Researcher: The target is an HPt domain-containing protein from Georgenia, possibly a single domain of it: MNPVVESAVLTALEHEAGAERVREIVGRYLATLEERLYFLRGALAAYNSADALVTLRGLRRASTVVGAHQLADLADSLEPSLRRGNFRPARDALPELLQLAAGTKAALTPVLGTSMVTTP

The starting minibinder is: MKSFVEQSVDLLRSGDLNNESDQRELIFYYDLLIKSGLLDAFKAAIAAQPDAGKLKAALAQLEKAYAYFRRTHKVNLQ

In silico complex, binder last:
């Protein structure tokens, strides 16, 4: 089974840019991930292919940077049908997108370093 | 597997600087390239591309956008 996040991607990024930069990149990814999915769901509900495509492209690019290849690949796979005006594949895939996003978040959260100050 | 510098070149190539979300993402990466000491490597990578002319034009546009955001107010990029 392929991992949700390829750890070698983050190791290479750390070597190139340093551990603090990895945390900044992962932190931004996680902070924006839920918002991207929220906007995607809204665009799909409104049958707005332009907004859906822009959101999917951003999700794919950001996911690739952090090694979240399953999520990046799923996002990429949905673009052709949306370009043709067929929203069914993307709307049907939304539960899987949400599940992959949750798994991706779980895999990436430790990278931020354990905060000793979590919710009280 | 592409390096962070190579991925930044790809983002510059594919990003739309007239789109607010893409512009913020590009500004975030540009800021990180500066912080990481990778800006010179990024510019060298651009110069080495077959589409270097288009990428240099996009970079000039990004540099203006970055300078504007730095002058007008510190944007939280995280």

How does it sit?

Modeller: Against the target's helices. Binder Phe4, Phe28 and Leu32 gather around target Ile25, and the backbone at binder Phe4 and Val5 hydrogen-bonds to target Glu16. Binder Asp22 and Glu25 pair with target arginines, and binder Lys35 with target Glu24. These structures and all binding effects, however plausible, are computed rather than measured. Each design is compared with the best so far, the reference.

Researcher: What does E25R with Q78F do to affinity?

Modeller: Lowers it, by prediction. Binder Glu25 forms salt bridges with target Arg28 and Arg36, and binder Gln78 hydrogen-bonds to target Glu24. The new design has no reliable placement. Charge repulsion is plausible, but either replacement could be responsible.

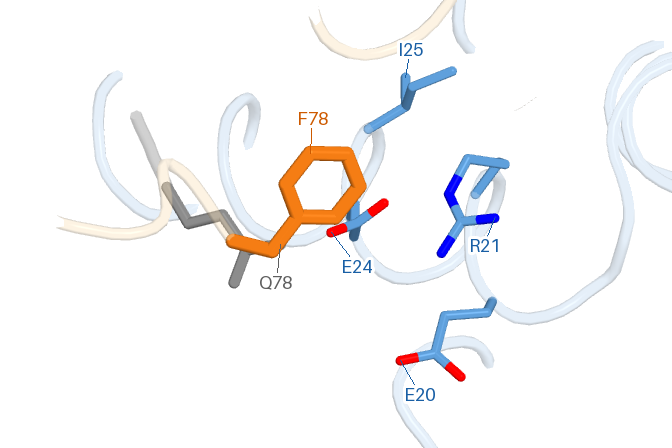
Q78F overlaid on the reference pose, with the old side chain gray, the new one orange, and target Glu20, Arg21, Glu24 and Ile25 blue. Dashes in these pictures mark polar contacts in a single prediction; some don't hold up in repeat predictions, and the text doesn't count them.

Researcher: Is Y29S with L32Y likely to make the binder stickier?

Modeller: No, it is predicted to be less sticky. In the reference, binder Tyr29 rests on target Val65, and binder Leu32 on target Glu24 and Ile25. The new arrangement is uncertain. Serine may leave a gap, or tyrosine may crowd its neighbours.

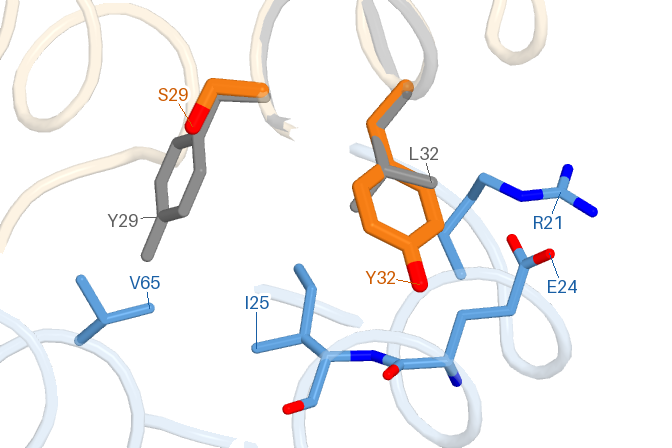
Y29S and L32Y overlaid on the reference pose, with target Arg21, Glu24, Ile25 and Val65.

Researcher: What's the verdict on E25K?

Modeller: Unfavourable, with weaker predicted binding. No dependable pose emerges, but lysine puts a positive charge where glutamate pairs with target Arg28 and Arg36, so attraction probably becomes repulsion.

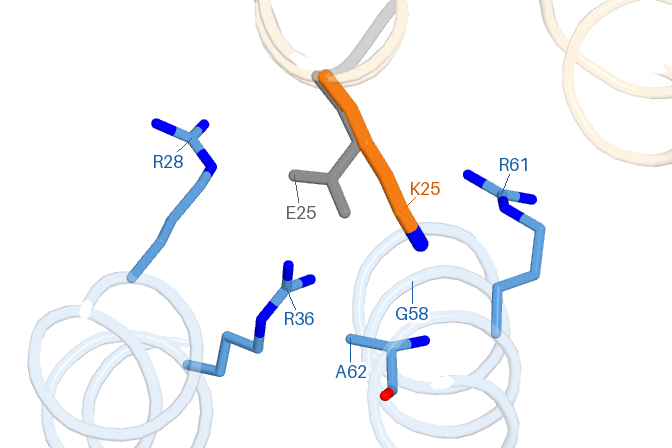
E25K overlaid on the reference pose, near target Arg28, Arg36 and Arg61.

Researcher: Is M1G expected to enhance or reduce affinity?

Modeller: Expected to reduce it. Binder Met1 lies against target Ala8 and Val9. Glycine has no side chain to cover that nonpolar patch, which may be the cause, although its contacts are unresolved.

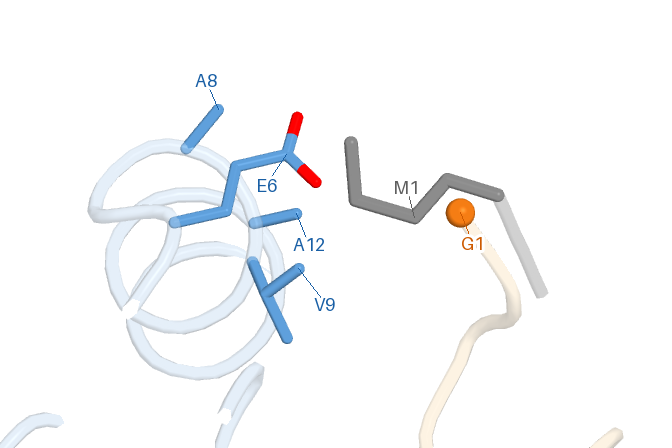
M1G overlaid on the reference pose, near target Ala8, Val9 and Ala12.

Researcher: What does F28W do to affinity?

Modeller: The prediction is a drop. Binder Phe28 fits against target Glu24, Ile25 and Arg28. Tryptophan's larger ring may not fit there, though there is no trustworthy pose to show it.

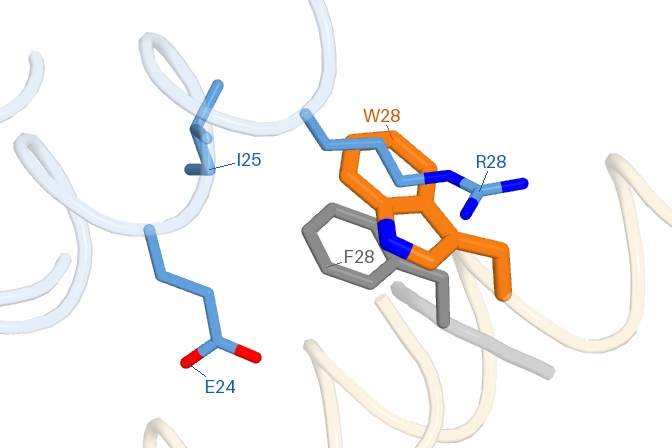
F28W beside target Glu24, Ile25 and Arg28.

Researcher: Is F28Y likely to make the binder stickier?

Modeller: No, predicted binding is about unchanged. Tyrosine keeps the packing on target Arg28 and hydrogen-bonds to the backbone of target Glu24, but loses the packing on target Glu24 and Ile25. The trade seems even, and the reference keeps Phe28.

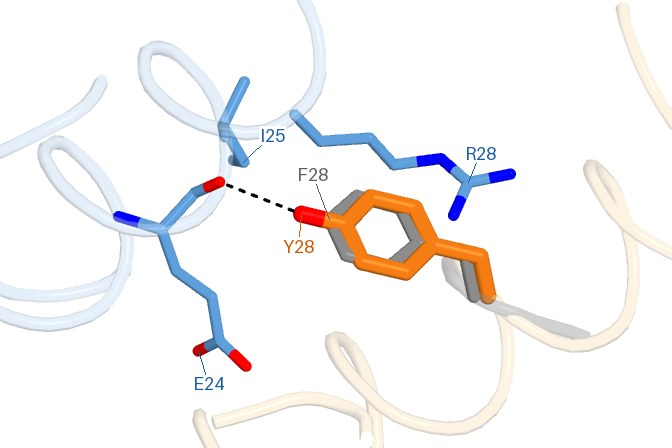
F28Y beside target Glu24, Ile25 and Arg28.

Researcher: What's the verdict on F28Y together with K35F?

Modeller: Unfavourable: modelled binding weakens. Binder Lys35 leans on target Arg21 and pairs with target Glu24, a salt bridge phenylalanine cannot make. The new pose is unclear, but since F28Y alone is neutral, K35F is the likelier cause.

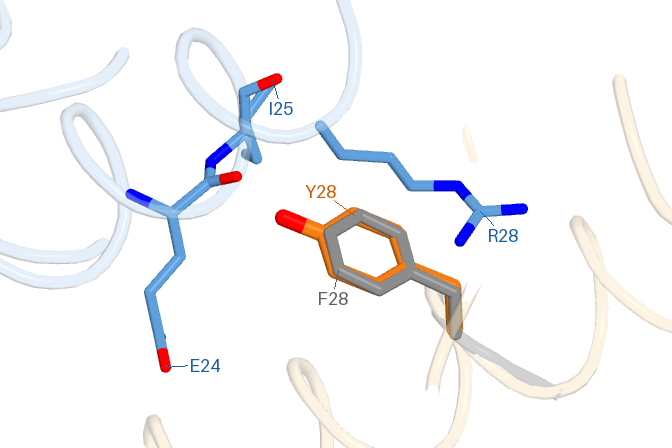
F28Y overlaid on the reference pose, with target Glu24, Ile25 and Arg28.

Researcher: Is S36A expected to enhance or reduce affinity?

Modeller: Expected to enhance it greatly. Serine and alanine both sit against target Ala17 and Arg21, so the contacts alone don't explain the gain. Alanine favours helices and may avoid the cost of burying a hydroxyl. This design becomes the reference.

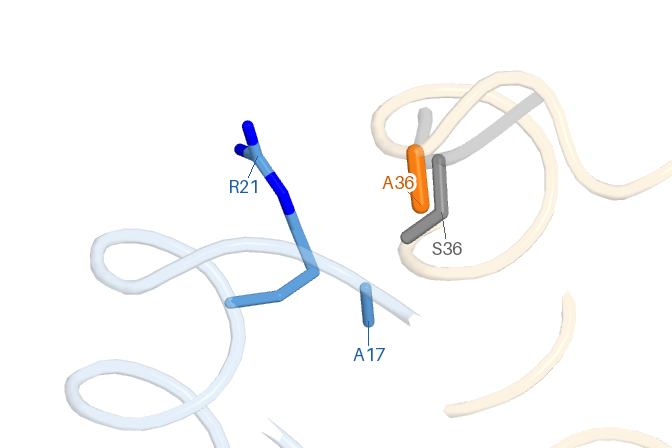
S36A beside target Ala17 and Arg21.

Researcher: What does K35L do to that design's affinity?

Modeller: Lowers it sharply, by prediction. The salt bridge to target Glu24 disappears and the binder shifts. Its Leu35 meets target Glu24, Ile25 and Arg28, with a backbone hydrogen bond to target Arg21. Other contacts form, including a salt bridge from binder Asp31 to target Arg28, but binder Phe4 and Phe28 leave target Ile25, and binder Gln7 leaves target Val65. Lysine may hold the helices in register.

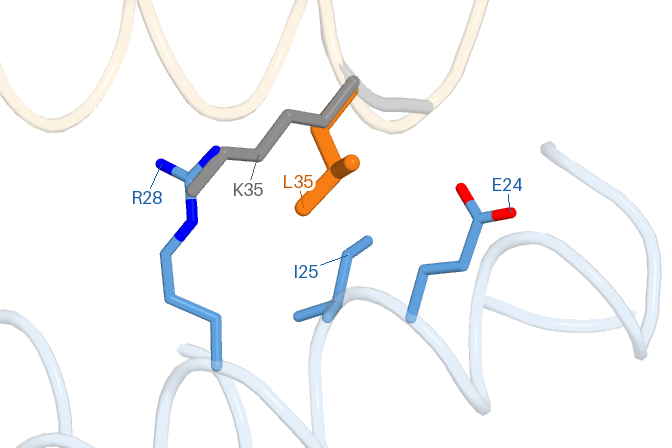
K35L with the old binder overlaid on the new pose, beside target Glu24, Ile25 and Arg28.

Researcher: Is R24I likely to make the binder stickier?

Modeller: No, it is predicted to be far less sticky. Binder Arg24 only grazes target Arg28, and the isoleucine design cannot be placed reliably, so contacts don't account for the loss.

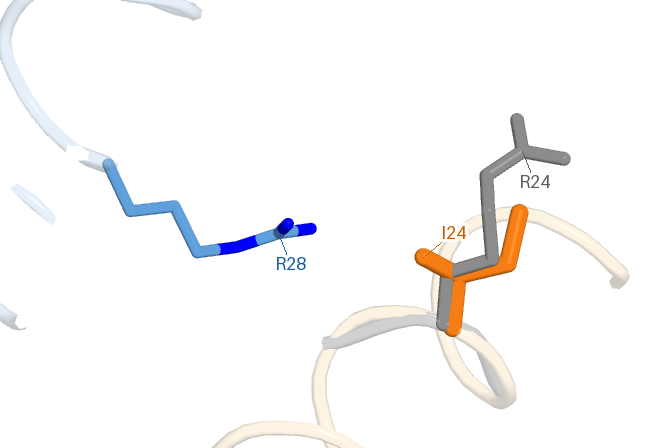
R24I overlaid on the reference pose, near target Arg28.

Researcher: What's the verdict on M1S?

Modeller: Unfavourable, with weaker computed binding. In this reference, binder Met1 covers target Val9 and Ala12, whereas serine makes no lasting contact. As with glycine, the loss suggests a need for nonpolar reach.

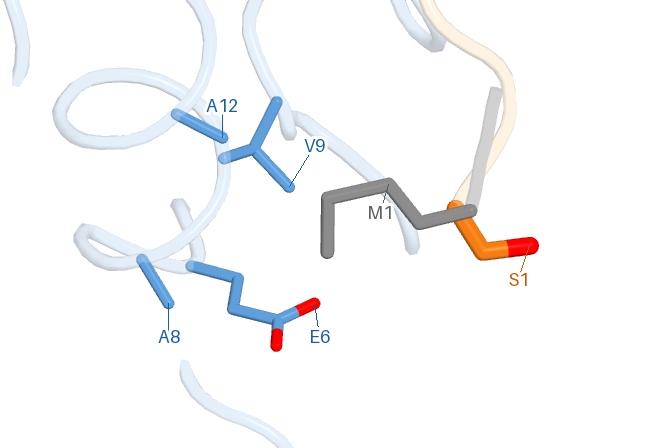
M1S near target Ala8, Val9 and Ala12.

Researcher: Is L32I expected to enhance or reduce affinity?

Modeller: Expected to enhance it greatly. Isoleucine touches the same target residues as leucine: Arg21, Glu24 and Ile25. Elsewhere, binder Phe4 gains packing on target Val65, and binder Glu25 on target Arg28. Branching closer to the backbone may let the surfaces settle together. L32I joins S36A in the reference.

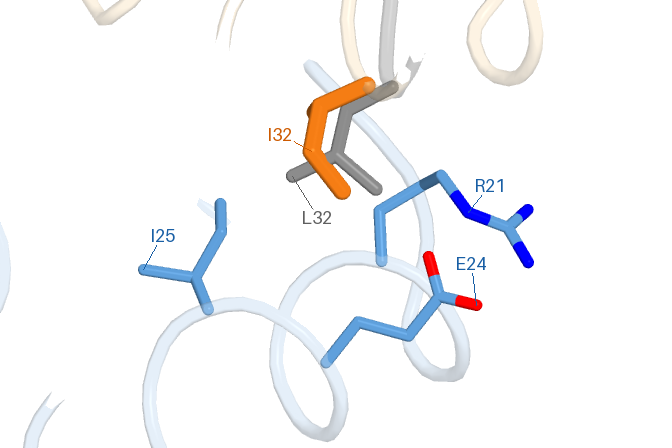
L32I beside target Arg21, Glu24 and Ile25.

Researcher: What does S14E do to affinity?

Modeller: Nothing meaningful; predicted affinity holds steady. Binder Ser14 scarcely reaches target Arg61, while glutamate forms salt bridges with target Arg60 and Arg61. The cost of taking those charges out of water may offset their attraction. The reference stays as it is.

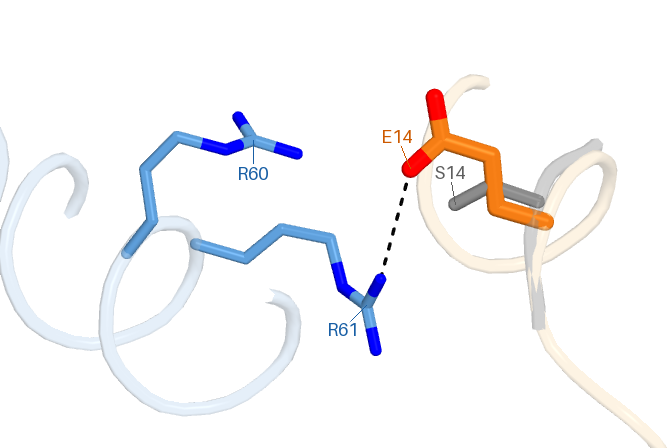
S14E beside target Arg60 and Arg61.

Researcher: Is F28L with L38Q likely to make the binder stickier?

Modeller: No, much less sticky in the prediction. Binder Phe28 covers target Glu24, Ile25 and Arg28, and binder Leu38 lies on target Glu16 and Ala17. The new contacts are uncertain. Losing the ring, making the leucine position polar, or both could undermine the packing.

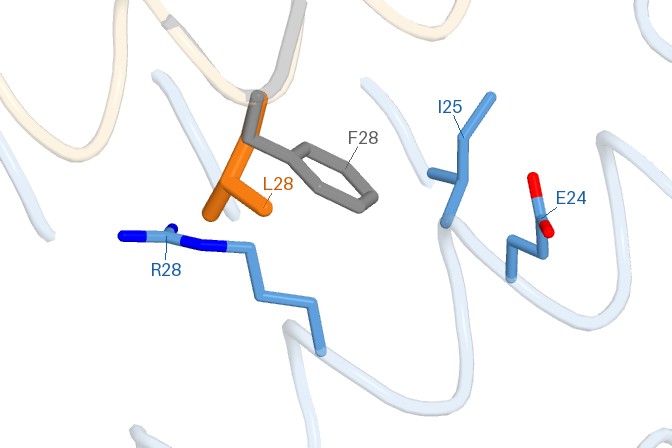
F28L overlaid on the reference pose, with target Glu24, Ile25 and Arg28.

Researcher: What's the verdict on D22W?

Modeller: Strongly unfavourable for predicted binding. Binder Asp22 pairs with target Arg61, and no convincing pose emerges with tryptophan. Lost charge and added bulk are both possible causes.

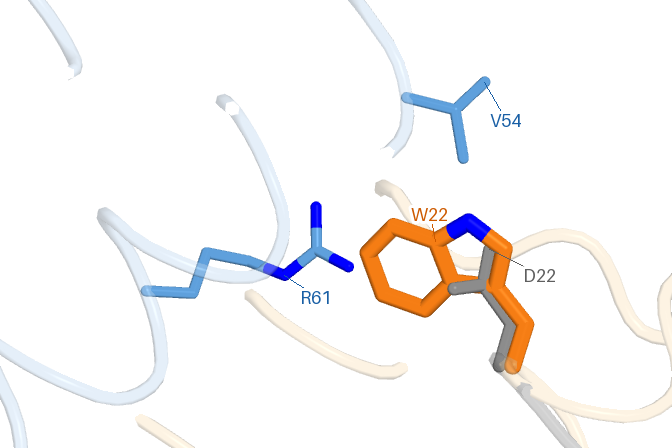
D22W overlaid on the reference pose, near target Val54 and Arg61.

Researcher: Is R24Y expected to enhance or reduce affinity?

Modeller: Expected to reduce it greatly. Again, binder Arg24's faint contact with target Arg28 explains little, and the new placement is unresolved. Both tyrosine and isoleucine remove a charge that may support the binder's own fold.

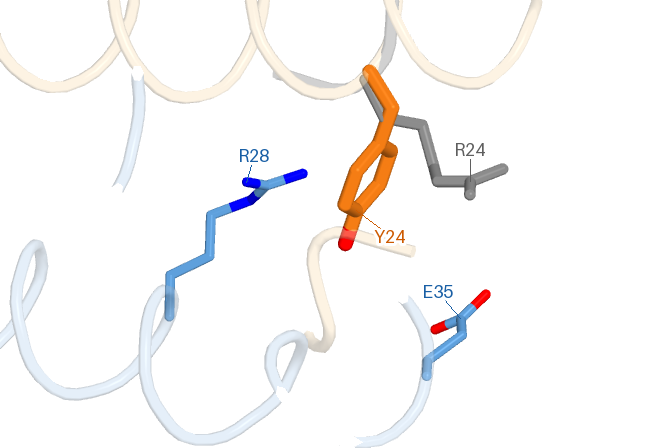
R24Y overlaid on the reference pose, near target Arg28 and Glu35.

Researcher: What does L11A with S14E do to affinity?

Modeller: Raises it, by prediction. Binder Leu11 presses on target Arg61, which alanine only brushes. Binder Glu14 pairs with target Arg60 and Arg61 and rests against target Arg57. Binder Glu25 gains a salt bridge to target Arg61 but loses its packing on target Arg28, and binder Tyr29 leaves target Val65. Since S14E alone is neutral, the smaller alanine may give the arginine room to meet the acids, though L11A has no separate test. Both replacements are carried forward.

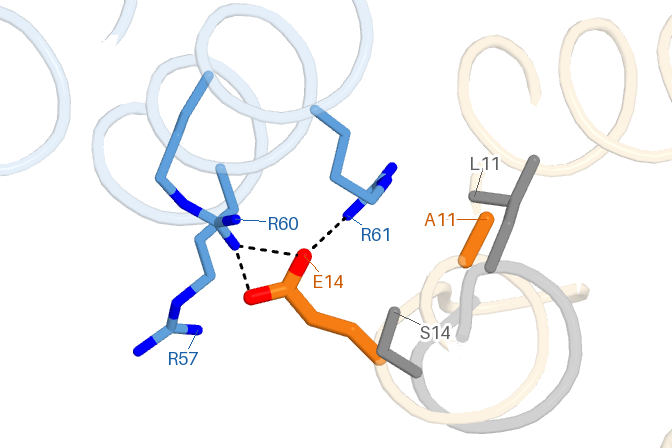
L11A and S14E beside target Arg57, Arg60 and Arg61.

Researcher: Which design is best overall?

Modeller: The one carrying L11A, S14E, L32I and S36A. It has a confidently modelled interface and is predicted to bind far better than the start: MKSFVEQSVDALREGDLNNESDQRELIFYYDILIKAGLLDAFKAAIAAQPDAGKLKAALAQLEKAYAYFRRTHKVNLQ

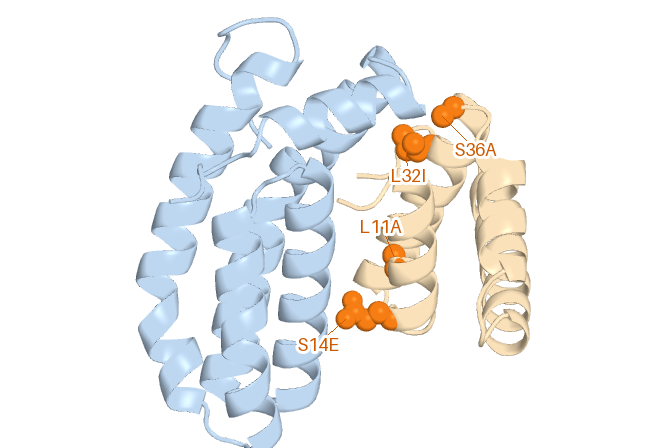
The whole final complex, with the target pale blue, the binder pale orange and the side chains that differ from the start as orange spheres.

Researcher: What does this target want from a binder?

Modeller: The predictions favour closely fitted nonpolar side chains around target Ile25: binder Phe4, Phe28 and Ile32. Binder position 28 tolerates tyrosine but does worse with tryptophan. Against target Ala17, they favour the binder's small Ala36, alongside its Leu38. Binder Met1 covers target Val9 and Ala12, and the backbone at binder Phe4 and Val5 holds target Glu16.

Around that core, they favour complementary charges: binder Glu14, Asp22 and Glu25 at target Arg61, with a small residue at binder position 11, and binder Lys35 opposite target Glu24. Extra salt bridges alone need not help. On the binder, the predictions argue against a positive charge at 25, a short side chain at 1, and hydrophobic replacements for Asp22, Lys35 or even Arg24, which hardly meets the target.